Substitutions in a nanobody against ribosomal protein uS8

The starting design is a nanobody that sits with all three CDRs against small ribosomal subunit protein uS8 from Candidatus Levybacteria. The structures and outcomes described here are computed rather than measured, so real binding may differ.

Target sequence: MNYPVGDFLIRIKNAYMAGKKEVVAPSSKNILAISKILEEEGYIKKTKENKEERKIIVELSYSGRIPALSDVKLVSKPSVHEYFGKRKLMRATRAHGISVVTTNKGIMTSKKARSIGVGGELICHIS

Starting nanobody: QVQLQESGGGLVQAGGSLRLSCAASGQTFRLKGMGWFRQAPGKEREFVALINLVNDKTYYADSVQGRFTISRDNAETTVYLQMNSLKPEDTAVYYCAAGFLGNRREAEEMDYWGQGTQVTVSS

In silico complex, binder last:
């Protein structure tokens, strides 16, 4: 699988498993969007942008030794289209974390997609 | 798995102040949000304030913005609600709530609840 959002999420998961304090990644519209979702949901401490280097710096967070993010499950390759209705997106957010979807209005959580009334393609589950 | 214990409620005159505390115990390492809701007689439980335990970002209901301050203990999973300039309409049972996500502000999205503490503001 060769898509930047999935690679970024796996990099975050691996950095947590290695006990790293931060992750440096190339800055892009989609990477910044997903990084801000992680920040708002409490999976990372902070997103910092280095515009000169066109990179972001993601500050990781631990409770003692416990990572703020424990798992990323990529649901499907980006080419596999699975449309979710509004009701199904609401149910996807109930289990153990968040679901992230791509929609015609951008990358967002399934919760936000339901609240603004759009459907989308499920990308991943984060917990 | 997680228990929430509120304290600090009571009776106070309008214009006065109270400070609520909520201590979390048990398996608290997965908690990412803690905060306060309140329920006045005959009304639905409503959001008051939340703090994100990962990045310390805070959220407030419009009705309390500028008067209430949520904070937390750096070493413990304990949050505080400093309530200043209290009004009779702040009278309610105040509930501590906690959850596994850091920005959830709807009652049905919270994972744990305390038993509540009464705050009464007399005119």
């Amino acid at each position: 699988m060769n898509y930047p959002v999935g690679d970024f999420l796996i990099r975050i998961k691996n950095a947590y498993m290695a006990g790293k304090k931060e992750v440096v990644a190339p800055s892009s519209k989609n990477i910044l969007a997903i990084s801000k979702i992680l920040e708002e949901e409490g999976y990372i401490k902070k997103t910092k942008e280095n515009k000169e280097e066109r990179k972001i710096i993601v500050e990781l967070s631990y409770s003692g030794r416990i990572p703020a993010l424990s798992d990323v499950k990529l649901v499907s390759k980006p080419s596999v289209h699975e449309y979710f209705g509004k009701r199904k997106l609401m149910r996807a957010t109930r289990a153990h974390g968040i679901s992230v979807v791509t929609t015609n209005k951008g990358i967002m959580t399934s919760k936000k997609a339901r609240s603004i009334g759009v459907g989308g393609e499920l990308i991943c589950h984060i917990s | 798995q997680v228990q929430l214990q509120e304290s600090g409620g009571g009776l106070v005159q309008a214009g006065g102040s109270l400070r609520l505390s909520c201590a979390a115990s048990g398996q608290t390492f997965r908690l990412k949000g803690m905060g306060w809701f309140r329920q006045a007689p005959g009304k639905e439980r409503e959001f008051v304030a939340l703090i994100n335990l990962v990045n310390d970002k805070t959220y407030y209901a419009d009705s309390v913005q500028g008067r209430f301050t949520i904070s937390r203990d750096n070493a413990e999973t304990t949050v505080y609600l400093q309530m200043n300039s209290l009004k009779p309409e702040d009278t309610a049972v105040y509930y501590c709530a906690a959850g596994f996500l850091g920005n959830r502000r709807e009652a049905e999205e919270m994972d744990y609840w305390g038993q509540g503490t009464q705050v009464t503001v007399s005119s």

Numbering runs sequentially along each chain, without an antibody scheme. The site centres on the target's acidic helical stretch of Glu39, Glu40 and Glu41 and the following loop residues, Gly42 and Tyr43. CDR1 lies against this loop and the target's Ile66 and Ala68, while CDR2 meets Glu39, Gly42 and the strand residue Lys45. CDR3 runs along Glu40 and Glu41, covers Tyr43 and Ile98, and reaches the target's helical Lys111. Each mutant is made from the best design so far, the template, and compared with it.

1. Lys32 to Gly, in CDR1, is predicted to diminish binding sharply. The lysine rests against the target's Gly42, Tyr43 and Ala68 and hydrogen bonds to the Ala68 backbone. With glycine the nanobody cannot be placed reliably, which suggests that the side chain is an anchor.

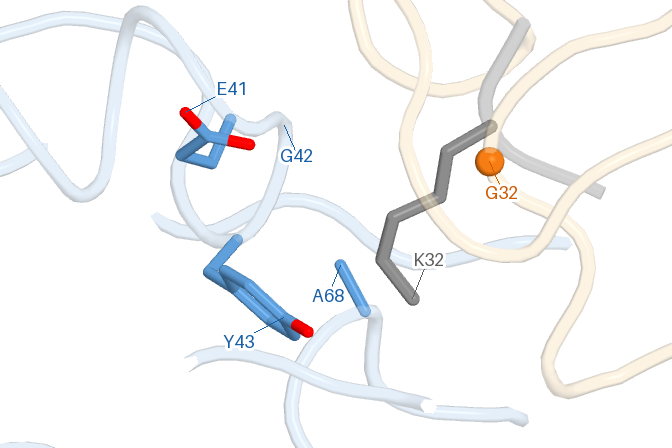
Lys32 to Gly beside target Gly42, Tyr43 and Ala68, with the old side chain gray, the new one orange and target residues blue. Each close-up shows one of several predicted models, with close polar atoms joined by dashes; some don't hold up in repeat predictions, and the text doesn't count them.

2. Asn52 to Ser, in CDR2, is expected to reduce affinity greatly. The asparagine only grazes the target's Glu39, Glu40 and Gly42, yet the mutant has no dependable binding mode. Such light contacts do not explain so large a loss.

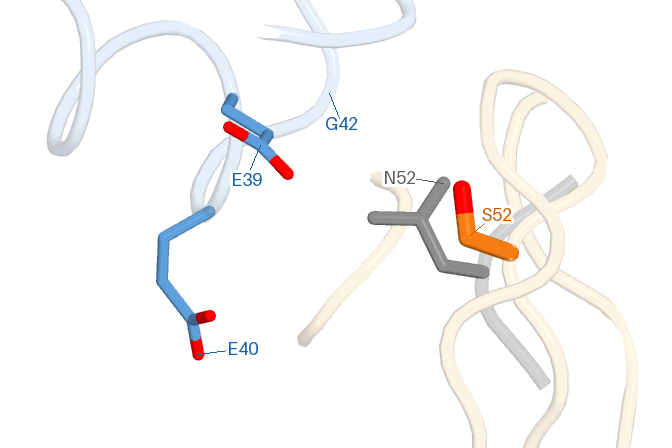
Asn52 to Ser beside target Glu39, Glu40 and Gly42.

3. Glu109 to Asp, in CDR3, is predicted to boost binding, and this mutant becomes the template. The shorter acid keeps the salt bridge to the target's Lys111 but no longer lies against it. Elsewhere, a hydrogen bond to the target's Glu40 backbone passes from the binder's Asn103 to Asn52, and the binder's Asn55 loses its packing against target Lys45. The gain may come from this resettling of the loops.

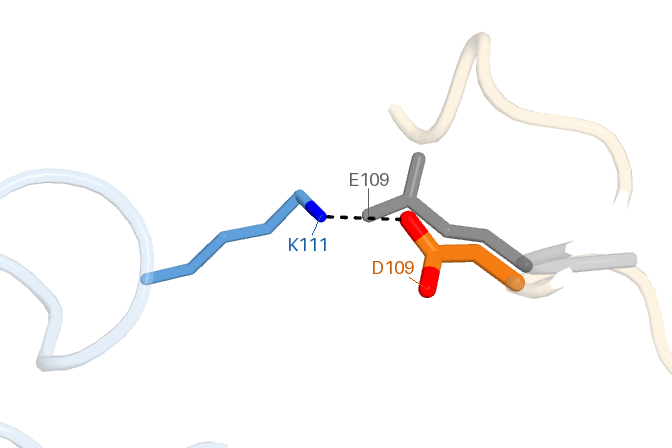
Glu109 to Asp beside target Lys111.

4. With Asn103 to Arg, in CDR3, the modelled interaction gets weaker. Both side chains sit against the target's Glu40 and Glu41, and arginine adds a salt bridge to Glu40. The contacts alone would suggest a gain, so perhaps accommodating the long side chain costs more than the charge pair returns.

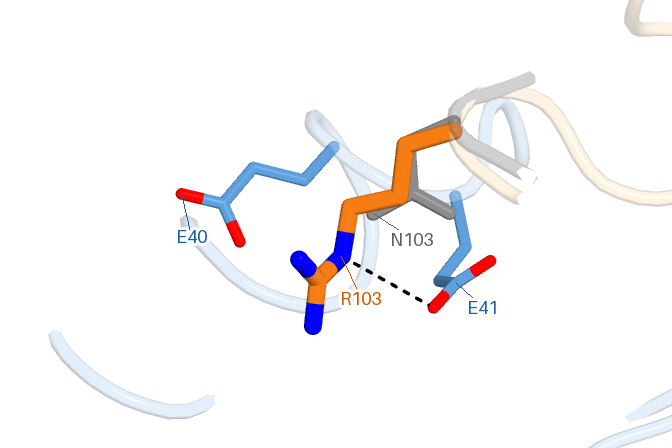
Asn103 to Arg beside target Glu40 and Glu41.

5. Tyr59 to Leu, in CDR2, leaves predicted binding about the same, and the template keeps its tyrosine. The ring just brushes the target's Glu40, whereas leucine makes no lasting contact. A new salt bridge between the binder's Lys57 and the target's Glu39 may offset that small loss.

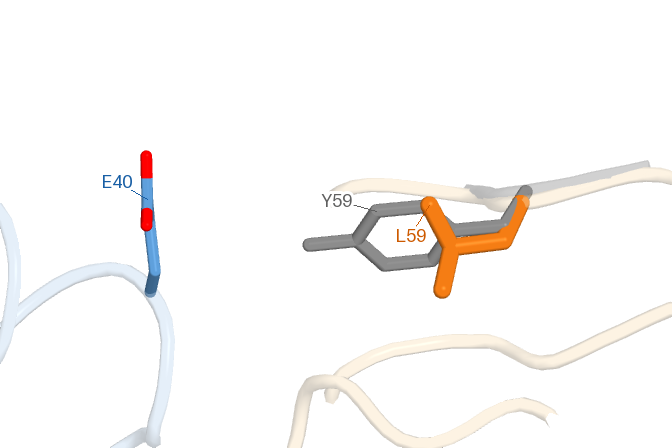
Tyr59 to Leu near target Glu40.

6. The Asn52 to Tyr mutant is expected to be a much weaker binder. In the template, this asparagine hydrogen bonds to the target's Glu40 backbone, and with tyrosine no convincing complex emerges. Since the smaller serine also fares badly, the position seems to need asparagine's particular reach and amide group.

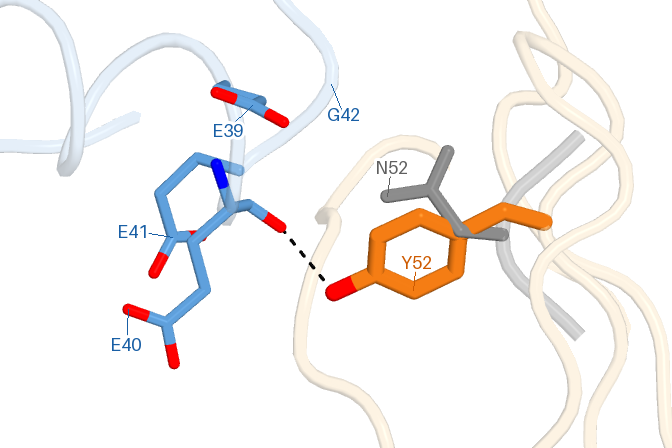
Asn52 to Tyr beside target Glu39 through Gly42.

7. Val54 to Gln, in CDR2, is predicted to diminish binding severely. Valine nestles against the target's Gly42 and Lys45, while the mutant's placement is uncertain. A compact, nonpolar side chain probably suits this close approach better than a long polar one.

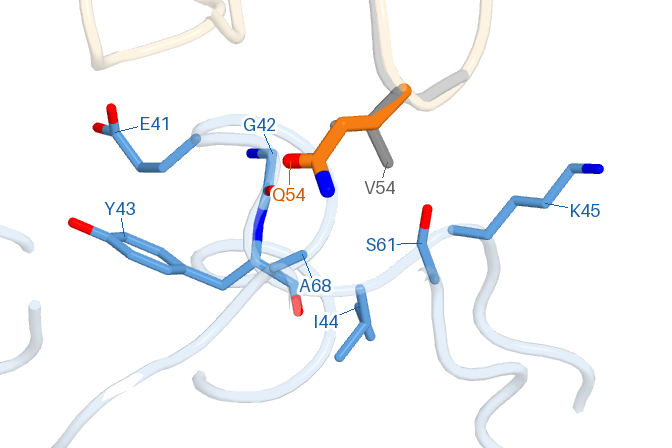
Val54 to Gln, laid onto the template's pose, near target Gly42 and Lys45.

8. Gly99 to Ser, in CDR3, is expected to enhance affinity, and it joins Asp109 in the template. Neither residue makes a persistent contact with the target, so the interface offers no direct explanation. Serine is less flexible than glycine and may steady the base of the loop.

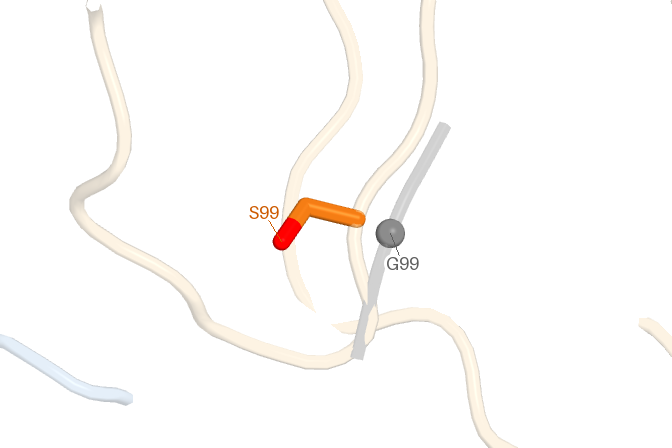
Gly99 to Ser, with no target residue close enough to draw.

9. Asp111 to Phe, in the binder's CDR3, is expected to reduce affinity. The aspartate stays clear of the target, whereas the new ring and the binder's Phe100 both settle against target His96. However, the binder's Arg104 now lies near the target's Lys111, and repulsion between them may help outweigh the added packing.

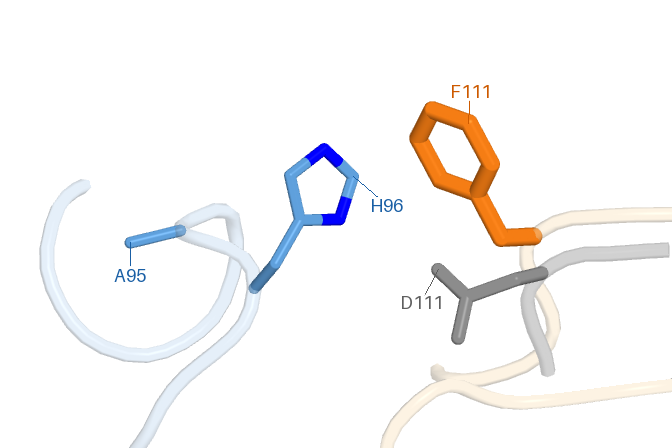
Asp111 to Phe beside target Ala95 and His96.

10. With Lys32 to Trp, the modelled interaction gets far weaker. Lysine's fit against the target's Gly42, Tyr43 and Ala68 gives way to a poorly defined complex. The rigid indole probably cannot follow the slender lysine's path to the Ala68 backbone.

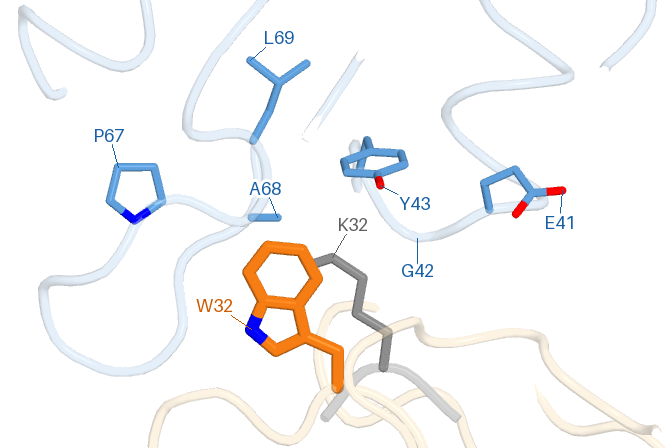
Lys32 to Trp among target Gly42, Tyr43, Pro67 and Ala68.

11. Lys32 to Phe is expected to give a much weaker binder, with no trustworthy docking arrangement. Phenylalanine offers surface for packing, but its side chain has no donor to replace lysine's hydrogen bond to the target's Ala68 backbone.

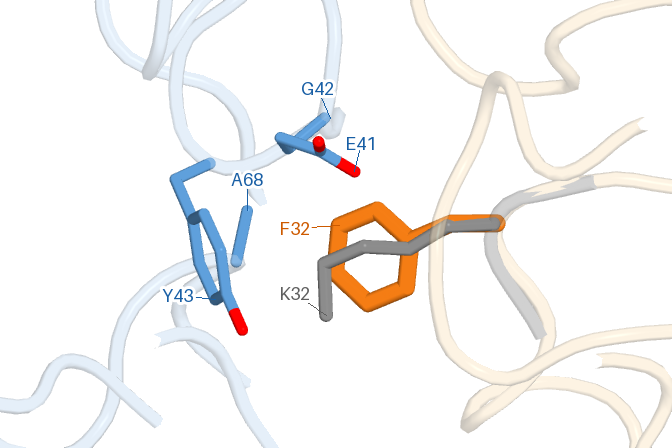
Lys32 to Phe, laid onto the template's pose, beside target Gly42, Tyr43 and Ala68.

12. Tyr59 to Leu, now on the template carrying Ser99, is predicted to diminish binding greatly. Neither side chain holds a stable target contact, and the changes appear elsewhere. The binder's Lys32 loses its packing against target Ala68, and Leu101 comes away from target Tyr43 and Ile98, although Asn55 regains target Lys45. This substitution is neutral in mutant 5, so its effect seems to depend on the background, perhaps through a shift in how the nanobody sits.

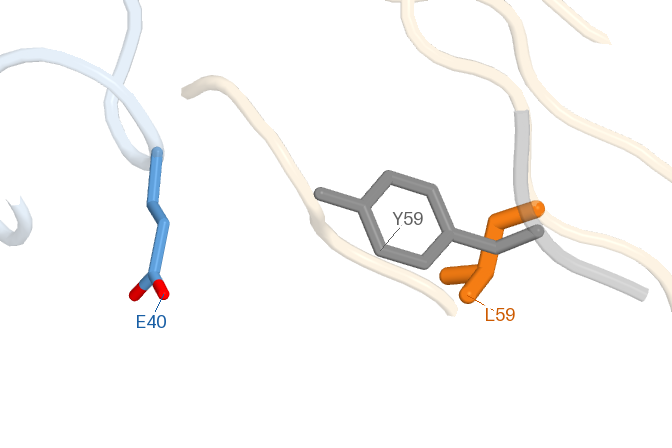
Tyr59 to Leu, shown with target Glu40.

13. Lys32 to Leu is expected to reduce affinity steeply, and it leaves the nanobody's position unresolved. Leucine is aliphatic like the lysine stem that lies along the target's Gly42 and Tyr43, but it is shorter and has no amine. Together with glycine and the aromatics, it suggests that the site needs both lysine's reach and its hydrogen bond to target Ala68.

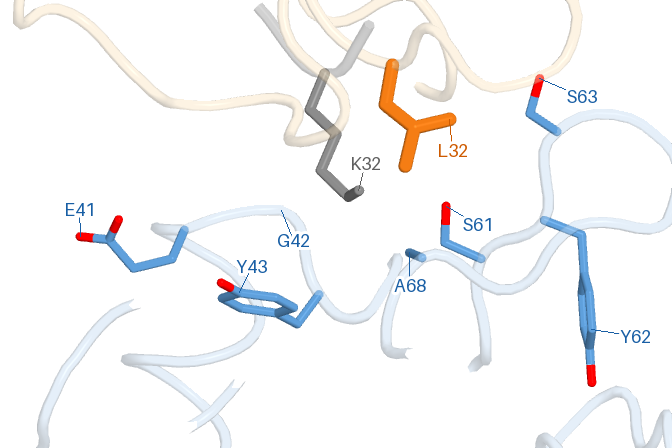
Lys32 to Leu near target Gly42, Tyr43, Ser63 and Ala68.

14. With Asn103 to Gly, the modelled interaction gets stronger, and the substitution is carried forward. Asparagine presses against the target's Glu40, while glycine hardly reaches it. The binder's Tyr59 now hydrogen bonds to Glu40, and its Glu108 forms a salt bridge with target Lys111, although Arg104 also comes near that like charge. Removing the side chain plausibly gives the surrounding residues room to close in.

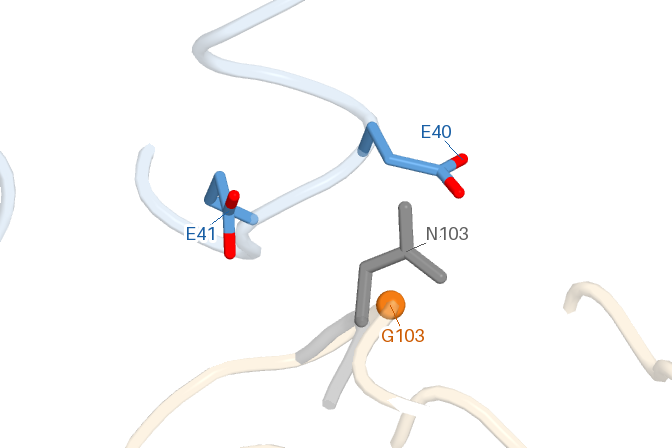
Asn103 to Gly beside target Glu40 and Glu41.

15. Gly102 to Leu, in CDR3, is predicted to diminish binding drastically. The glycine makes a main-chain hydrogen bond with the backbone of the target's Glu41, and the mutant finds no well-defined seat. Where two backbones approach this closely, there is probably no room for leucine.

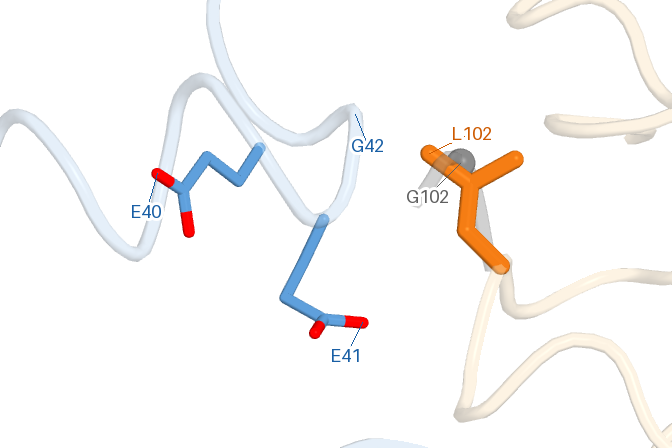
Gly102 to Leu beside target Glu40, Glu41 and Gly42.

16. The Gly102 to Arg mutant is expected to be a far weaker binder. A positive charge might seem suited to the acidic helix, but the template's backbone pairing with target Glu41 gives way to an uncertain complex. As with leucine, the likely obstacle is bulk, or a backbone conformation that favors glycine.

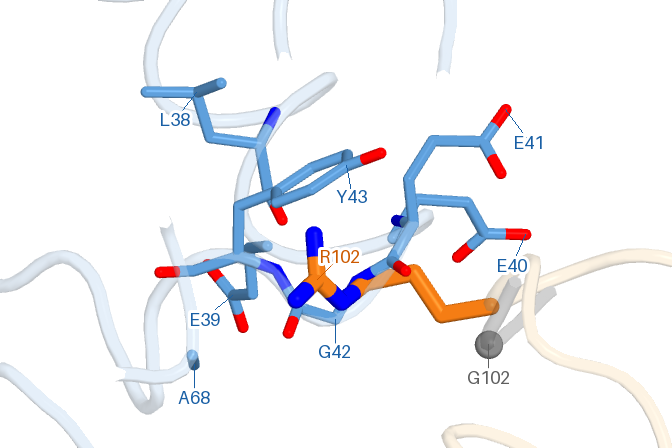
Gly102 to Arg, laid onto the template's pose, near target Glu39 through Tyr43.

17. Gly103 to Tyr is expected to reduce affinity. The ring makes fuller contact with the target's Glu40 than glycine does, but Glu40 loses its salt bridge with the binder's Lys57 and its hydrogen bond with Tyr59. Separating the binder's Arg104 from target Lys111 apparently does not compensate. As with arginine here, a large side chain seems to cost more than its own contact is worth.

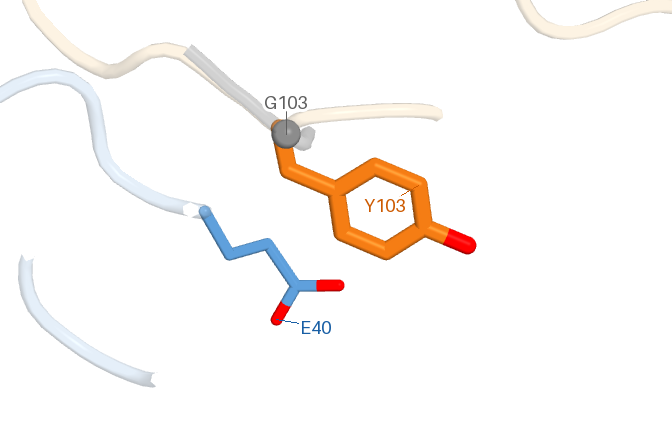
Gly103 to Tyr beside target Glu40.

The best design overall is mutant 14, which combines Glu109 to Asp, Gly99 to Ser and Asn103 to Gly. It is expected to be a much stronger binder than the starting nanobody, and its interface is predicted with confidence.

Final nanobody: QVQLQESGGGLVQAGGSLRLSCAASGQTFRLKGMGWFRQAPGKEREFVALINLVNDKTYYADSVQGRFTISRDNAETTVYLQMNSLKPEDTAVYYCAASFLGGRREAEDMDYWGQGTQVTVSS

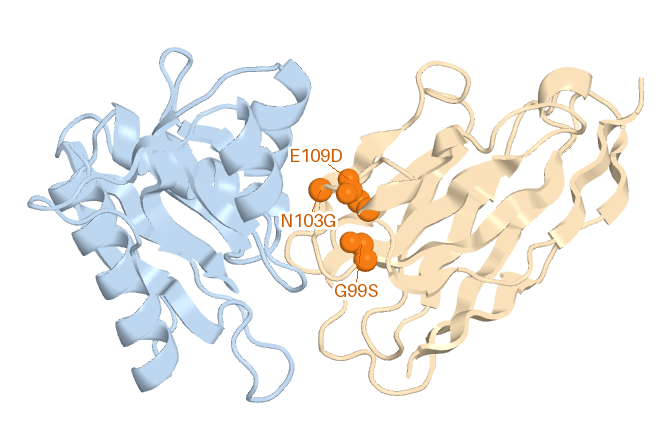
The final complex, with the target pale blue, the binder pale orange and the side chains that differ from the start as orange spheres.

The predictions favor a binder that hydrogen bonds to this target's exposed backbone: Lys32 to target Ala68, Asn52 to Glu40, Asn55 to Glu39 and Gly102 to Glu41. Lysine at 32, asparagine at 52 and glycine at 102 are strongly preferred over every replacement tried. Nonpolar side chains supply the packing, with Phe29 on target Ile66, compact Val54 on Gly42 and Lys45, and Leu101 on Tyr43 and Ile98.

Around these, the favored design matches the target's charges. The binder's Lys57 and Arg105, helped by Tyr59, engage Glu40, its Arg104 pairs with Glu41, and its Glu108 and short Asp109 meet Lys111. Within CDR3, the predictions also favor serine at 99 and glycine at 103. They argue against bulk at binder positions 102 and 103, against trading away Tyr59 or Asp111, and against adding a contact at the expense of those around it.